# Recognizing a Carboxyltransferase Domain: A Nanobody Case Study

The target is a bacterial carboxyltransferase domain-containing protein.

Target sequence, numbered sequentially: MDSVKFLLTGDTSVSVEFGNEISTAINAKIRAFNIALQGSGIKGIVETVPSYRALMVHYDPAVIRYEKLVEQMQGLMGDLDKIEIPPSDVLEIPVLYGGEEGPDLEFVAKHNNKTPEEVIKIHSSTEYLIYMLGFTPGFTYLGGMSKEIATPRLQSPRVKIPGGSVGIAGEQTGVYPIDSPGGWQLIGLTPVKMYDPNRAVPILPEAGQYIKFRPIDRKEFEQIQKQVEAGAYECRRYPKKEEQK

Starting nanobody, numbered the same way: QVQLVESGGGLVQAGGSLRLSCAVSGRTDSIAVEGWFRQAPGKEREFVATIDDFFLKTLYADSVKGRFTISRDTAKNMVFLQMNSLKIEDTALYYCAVAKIPYYELVRYESGYDYWGQGTQVTVSS

The two are predicted to dock like this:
Amino acid sequence: MDSVKFLLTGDTSVSVEFGNEISTAINAKIRAFNIALQGSGIKGIVETVPSYRALMVHYDPAVIRYEKLVEQMQGLMGDLDKIEIPPSDVLEIPVLYGGEEGPDLEFVAKHNNKTPEEVIKIHSSTEYLIYMLGFTPGFTYLGGMSKEIATPRLQSPRVKIPGGSVGIAGEQTGVYPIDSPGGWQLIGLTPVKMYDPNRAVPILPEAGQYIKFRPIDRKEFEQIQKQVEAGAYECRRYPKKEEQK
Amino acid sequence: QVQLVESGGGLVQAGGSLRLSCAVSGRTDSIAVEGWFRQAPGKEREFVATIDDFFLKTLYADSVKGRFTISRDTAKNMVFLQMNSLKIEDTALYYCAVAKIPYYELVRYESGYDYWGQGTQVTVSS
């Protein structure tokens, strides 16, 4: 760990900073540190919240003071490389690309000198890291989208984007979990609810998991939509494979 | 690099209005969050308002909620702060700031932002 920083945030939390970029290496360090904290026995930690660059550590100042907490956390840094991290789940999300459900797909394709089919292939071939959750329930920040399909935001945002819409903005992609205004280029729609307050587990994705998009046709979209409305649809999940040496 | 230049500050009577502008230039294609902060003399820089690019959702400091409005013009790469019903306590140097990757827990804090302007002075007189 070359340059871990500790930043006091508010009255009762510390941001433990591992870098400032979307990186699987940084994400692995954050996950390893979170495991080390859970095994450490440090009293006063209330919860931890991972992001793309940091682990936010919420603590009870009546149990442990900031300076002591930081000292104890610094003591954990030397062995992070030795911590085994279990494989993350990949959550497969079905997407109907193009048409009324992805009205900007042809613009994204033209902007990048590609066909719509090439955009779909590139977009759906990546297992995207969920490097943190957004402010809106069920919104995920995804890492790893190919620059070959990067496209600027709309100049004039839409007043209403349907929940489940899949979009591109700059080098990022994501799913709108609810109906909202927004300026992302819309390339498709999932019938899966990323957020449903009536489910036992309302928020489907978790930070540290991966999303992979699976192209579907309208017939399958309608079948899945009926299953989702009936509470009977479960997304396919599988463990993320190691891909590098 | 991203560069930010604030304008629109000045002297205004209490109860009056001002509109601050922030011109954002450079590599702006991935900016995801825009915000305003302010620093009164002898005080720490404090959060005023933020807007995200995904949902266009806004957040405000309690002290300005209902009086200030953040907005942006994506085509012009401009961020605005409309300040109404100004109070003497609003006197400060106002900074715009942006982040390429929104750090959800830190959007109310300086550490959530990557690039900063040099500020524009707002002075509210009685």

Every structure and every change in binding described here was computed, and none has been confirmed by measurement.

## 1. S30L + Y103S + S111P + D114N

Ser30, in CDR1, has no steady target contact. The other three swaps are in CDR3. There, Tyr103 hydrogen-bonds to the target's Ser51 and packs against its Ser51, Tyr52 and Arg53; Ser111 hydrogen-bonds to target Arg53 through its backbone; and Asp114 hydrogen-bonds to target Asn20.

For this mutant, the predicted strength of binding shrinks, so the starting design remains the current lead. The model finds no reliable placement, leaving no new contacts to read. One plausible factor is proline, which stiffens the backbone exactly where the backbone itself bonds to the target.

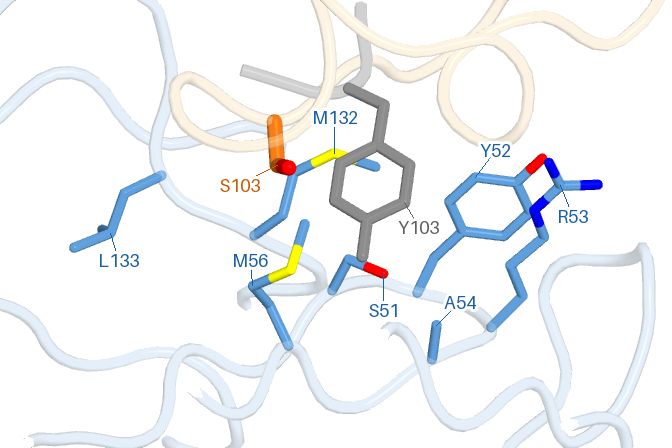
Y103S, with the old side chain in gray, the new one in orange and target residues, including Ser51, Tyr52 and Arg53, in blue. In every panel, a dashed line is a polar contact in that particular model; the text follows the consensus of the predictions, so the two can differ.

## 2. L56F + I101V

Leu56, in CDR2, packs on the target's Pro157 and Gly182. Ile101, in CDR3, packs on its Ile22, Tyr52 and Tyr131.

Relative to the current lead, L56F + I101V makes a poorer binder of the target, by prediction, and the lead stands. Again the pose is too uncertain to interpret. Both new residues are nonpolar, so size may matter more than polarity here: phenylalanine is bulkier than leucine, valine smaller than isoleucine. The pair cannot be separated.

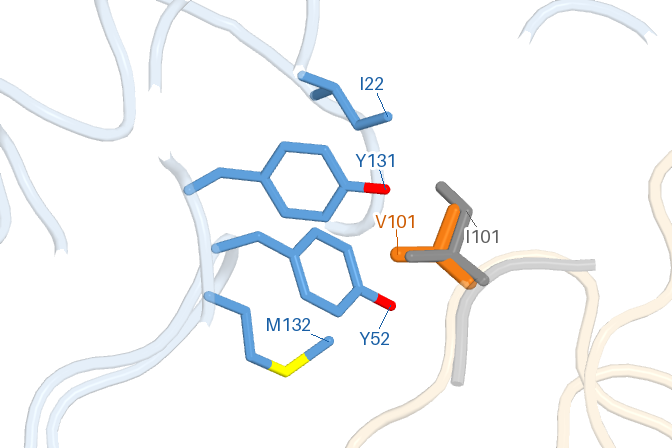
I101V, shown with target residues Ile22, Tyr52, Tyr131 and Met132.

## 3. F55N + K100L

Phe55, in CDR2, packs on the target's Thr136, Phe139, Tyr176, Pro177 and Ser180. Lys100, in CDR3, makes no steady contact.

The mutant binds the target about equally, probably, and is not carried forward. Asn55 merely grazes target Ser180 and Pro181, Leu100 still touches nothing steadily, and binder Tyr103 loses its packing on target Tyr52. Binder Phe54 gains packing on target Pro177, which may offset part of the loss, though the contacts do not fully explain the even result.

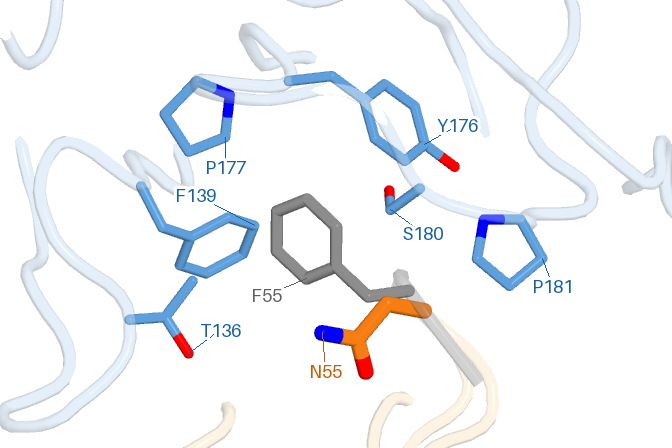
F55N, shown with target residues that include Phe139, Tyr176, Pro177 and Ser180.

## 4. I101Y + S111Y

Both swaps fall in CDR3. Ile101 packs on the target's Ile22, Tyr52 and Tyr131, while Ser111 offers its backbone hydrogen bond to target Arg53.

It is I101Y + S111Y that is being evaluated, and the resulting mutant is predicted to be a looser binder than the current lead, which is kept. No dependable pose emerges. Tyrosine is larger than isoleucine and brings a polar hydroxyl, which may suit the surroundings of position 101 poorly, but S111Y could share the blame.

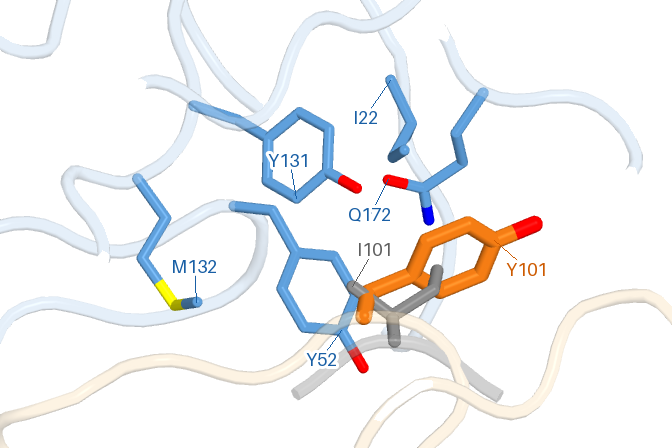
I101Y, shown with target residues Ile22, Tyr52, Tyr131, Met132 and Gln172.

## 5. D53N + L56Y + I101F + Y109D

In CDR2, Asp53 packs on the target's Arg153 and forms a salt bridge with it, and Leu56 packs on target Pro157 and Gly182. In CDR3, Ile101 packs on target Ile22, Tyr52 and Tyr131, and Tyr109 just brushes target Gly10.

For this mutant, predicted binding strength shrinks, and the lead is unchanged. The modelled interface is not trustworthy enough to show what replaces the old contacts. Asparagine is polar but uncharged, so it cannot keep the salt bridge to Arg153; that is a likely contributor among four simultaneous swaps.

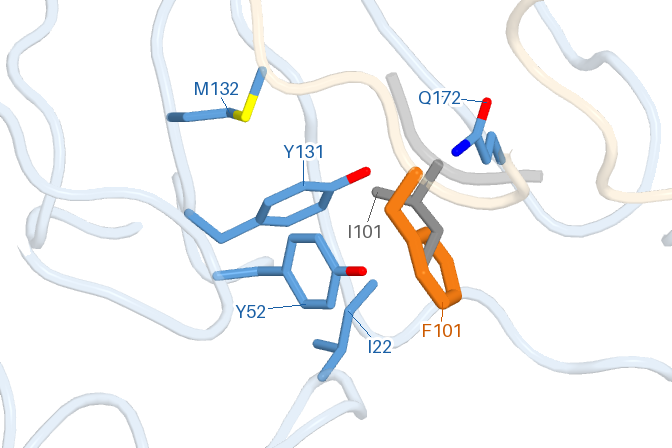
I101F, shown with target residues Ile22, Tyr52, Tyr131, Met132 and Gln172.

## 6. P102D

Pro102, in CDR3, packs on the target's Tyr141. This swap stands alone.

Relative to the current lead, P102D makes a poorer binder of the target, according to the prediction, and is dropped. The model cannot settle on a pose. Aspartate probably suffers from placing a negative charge where a nonpolar side chain had rested against an aromatic ring.

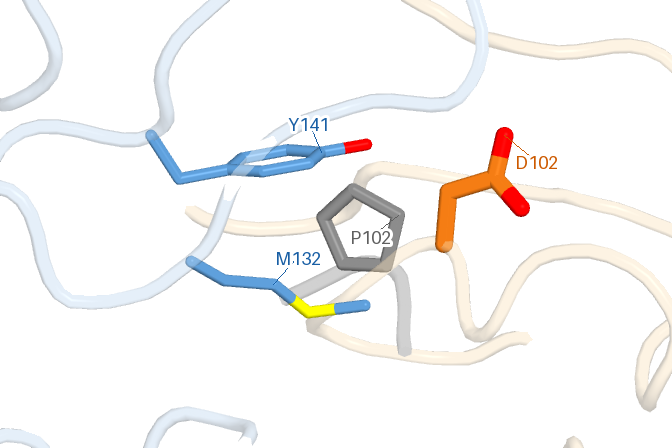
P102D, shown with target residues Met132 and Tyr141.

## 7. F55M

Phe55, in CDR2, packs on the target's Thr136, Phe139, Tyr176, Pro177 and Ser180.

The F55M mutant binds the target better, probably, and becomes the current lead. Met55 keeps most of that packing, exchanging target Phe139 for Ile178. Elsewhere, binder Asp52 and Val107 gain packing on target Phe135, while Tyr103 loses its hydrogen bond to target Ser51 and its packing on Tyr52. Methionine's flexible, nonpolar chain may adapt well to this mostly greasy patch.

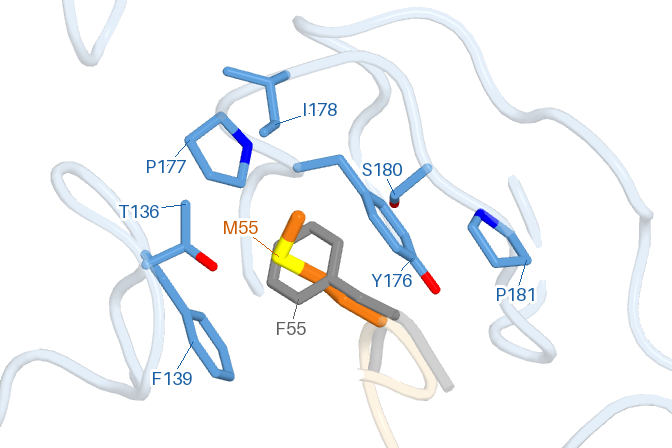
F55M, shown with target residues that include Thr136, Tyr176, Pro177, Ile178 and Ser180.

## 8. T50W + D53V + Y103L + G112K

In CDR2, Thr50 packs on the target's Phe135, and Asp53 holds target Arg153 by packing and a salt bridge while hydrogen-bonding to target Trp184. In CDR3, Tyr103 packs on target Ser51 and Met132, and Gly112 has no steady contact.

It is this four-swap mutant that is being evaluated, and the result is predicted to be a far looser binder than the current lead, which stays in place. No credible pose remains. Valine can neither pair with Arg153's charge nor hydrogen-bond through its side chain, a probable part of the large loss.

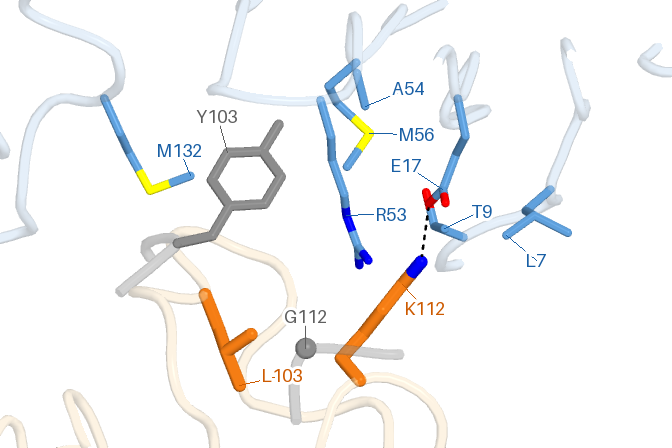
Y103L and G112K, shown with target residues that include Glu17, Arg53, Met56 and Met132.

## 9. L106I + S111Y

Both positions are in CDR3. Leu106 packs on the target's Thr9 and Met56; Ser111 makes its backbone hydrogen bond to target Arg53.

For this mutant, the strength of binding is predicted to shrink, and the lead survives. Tyr111 keeps the backbone bond and adds packing on target Leu7, but Ile106 has only a marginal touch on Met56, and binder Tyr109 loses target Gly10. Isoleucine's different branching may fit Met56 less well than leucine's, though the swaps were not tested separately.

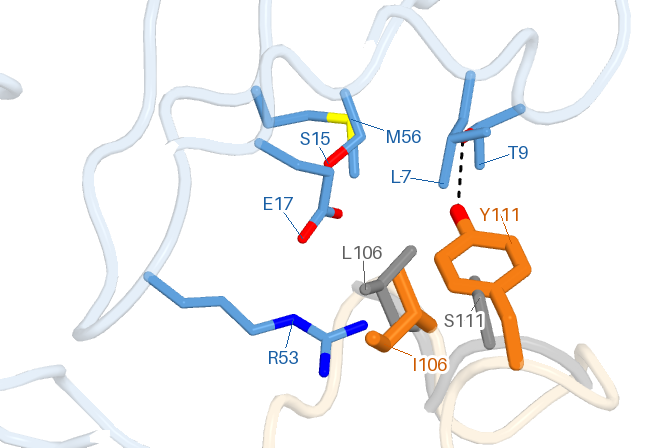
S111Y and L106I, shown with target residues that include Leu7, Thr9, Arg53 and Met56.

## 10. P102G

Pro102, in CDR3, packs on the target's Met132 and Tyr141 in the current lead.

Relative to that lead, P102G makes a poorer binder of the target, the model suggests, and is set aside. Gly102 has only faint contact with target Met132, Gly134 and Tyr141. With no side chain, glycine probably gives up the nonpolar surface that proline supplies.

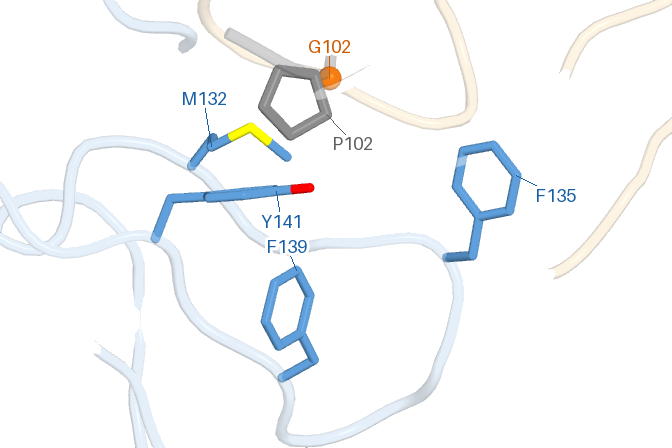
P102G, shown with target residues Met132, Phe135, Phe139 and Tyr141.

## 11. D29F

Asp29, in CDR1, hydrogen-bonds to the target's Arg153 through its backbone.

The D29F mutant binds the target worse, probably, so the lead is retained. Phe29 has no steady contact, and neighboring Ile31 also loses its backbone hydrogen bond to Arg153. Binder Tyr103 gains a hydrogen bond to target Ser15, evidently without compensating. Losing two hydrogen bonds fits the weaker prediction, but the contacts do not show why this side chain disrupts them.

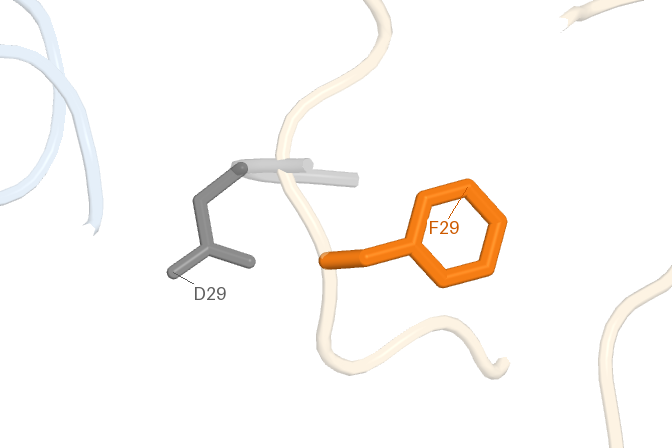
D29F, with the old binder laid onto the new pose and no target residue close enough to be drawn.

## 12. F54M + Y103D + Y104S + S111R

Phe54, in CDR2, packs on the target's Phe139, Val175, Tyr176 and Trp184, with a backbone hydrogen bond to Tyr176. In CDR3, Tyr103 packs on target Ser51 and Met132, Tyr104 packs on Gly134 and Phe135, and Ser111 backbone-bonds to Arg53.

It is this combination that is being evaluated, and the resulting mutant is predicted to be a tighter binder than the current lead, whose place it takes. Met54 keeps its contacts and adds target Gly174. Asp103 hydrogen-bonds to Ser51 and still packs on Met132; Ser104 hydrogen-bonds to the backbone of Leu133 and keeps Phe135. Arg111 packs on Leu7, hydrogen-bonds to Thr9 and forms a salt bridge with Glu17, despite lying near like-charged Arg53. Met55 gains Phe139, while Leu106 loses Thr9. The new charge pairing with Glu17 may help, but no single swap can claim the gain.

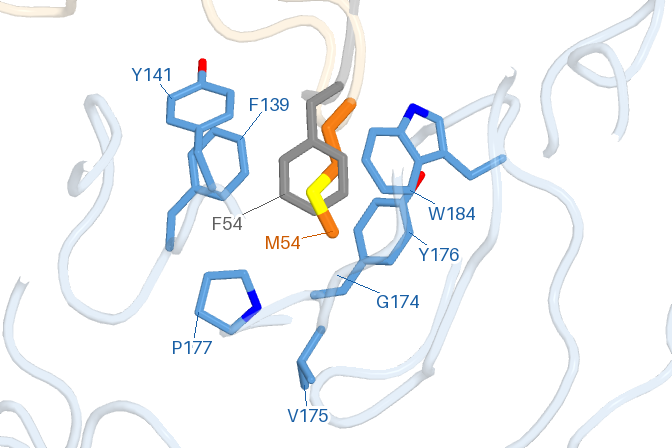
F54M, shown with target residues that include Phe139, Gly174, Val175, Tyr176 and Trp184.

## 13. Y109K

Tyr109, in CDR3, packs on the target's Thr9 and Gly10.

Relative to the current lead, Y109K makes an equivalent binder of the target, as far as prediction can tell, and is not adopted. Lys109 has no steady contact. Binder Ala32 gains packing on target Tyr141, while Asp29 now lies near like-charged target Glu171. Tyr109's packing may simply contribute little.

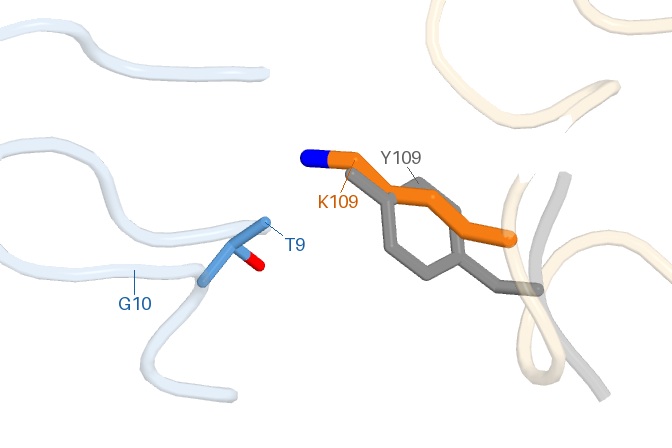
Y109K, shown with target residues Thr9 and Gly10.

## 14. D52E + S104T

Asp52, in CDR2, packs on the target's Phe135. Ser104, in CDR3, also packs there and hydrogen-bonds to the backbone of target Leu133.

The D52E + S104T mutant binds the target better, probably, and becomes the current lead. Glu52 retains the Phe135 contact. Thr104 gives up the hydrogen bond but packs on both Gly134 and Phe135, perhaps helped by threonine's extra methyl group. The two contributions remain unseparated.

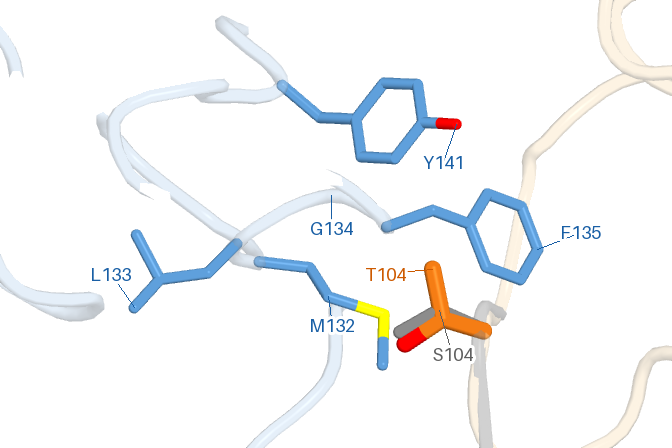
S104T, shown with target residues that include Leu133, Gly134, Phe135 and Tyr141.

## The overall best

This last mutant is the overall best, with a large predicted improvement over the starting design. It carries D52E, F54M, F55M, Y103D, Y104T and S111R.

Final sequence: QVQLVESGGGLVQAGGSLRLSCAVSGRTDSIAVEGWFRQAPGKEREFVATIEDMMLKTLYADSVKGRFTISRDTAKNMVFLQMNSLKIEDTALYYCAVAKIPDTELVRYERGYDYWGQGTQVTVSS

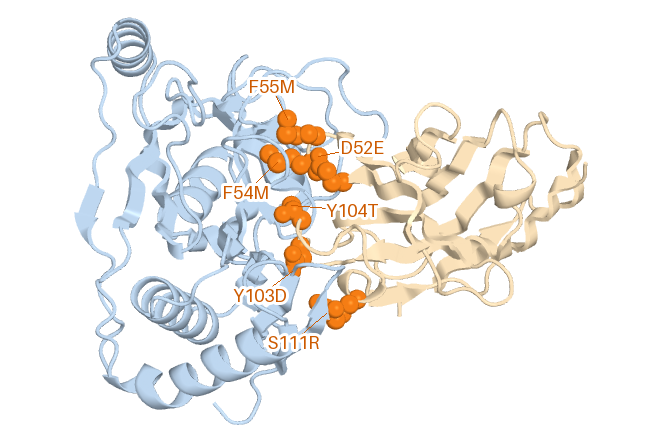
The whole final complex, with the target in pale blue, the binder in pale orange and the side chains that differ from the start as orange spheres.

## What this target wants from a binder

The predictions favor flexible, nonpolar side chains at CDR2 positions 54 and 55, facing target Phe139, Tyr176 and their neighbors. Methionine at 55 is supported on its own; at 54 it arrived in a group. Position 53 seems to want aspartate to pair with target Arg153: both uncharged replacements accompanied losses, though always among other swaps.

In CDR3, proline at 102 has the clearest support, since aspartate and glycine each fail alone in the predictions. Isoleucine at 101 and leucine at 106 look worth keeping, with less certainty because their replacements were never isolated. Position 111 can host arginine, which reaches target Glu17, while proline there is a risk. Small polar residues at 104 and aspartate at 103 are compatible with improvement, but unproven individually.

In CDR1, Asp29 is best left alone. Position 109 appears tolerant of lysine. Above all, the predictions advise against putting charge against target Tyr141 or removing the negative charge that meets Arg153.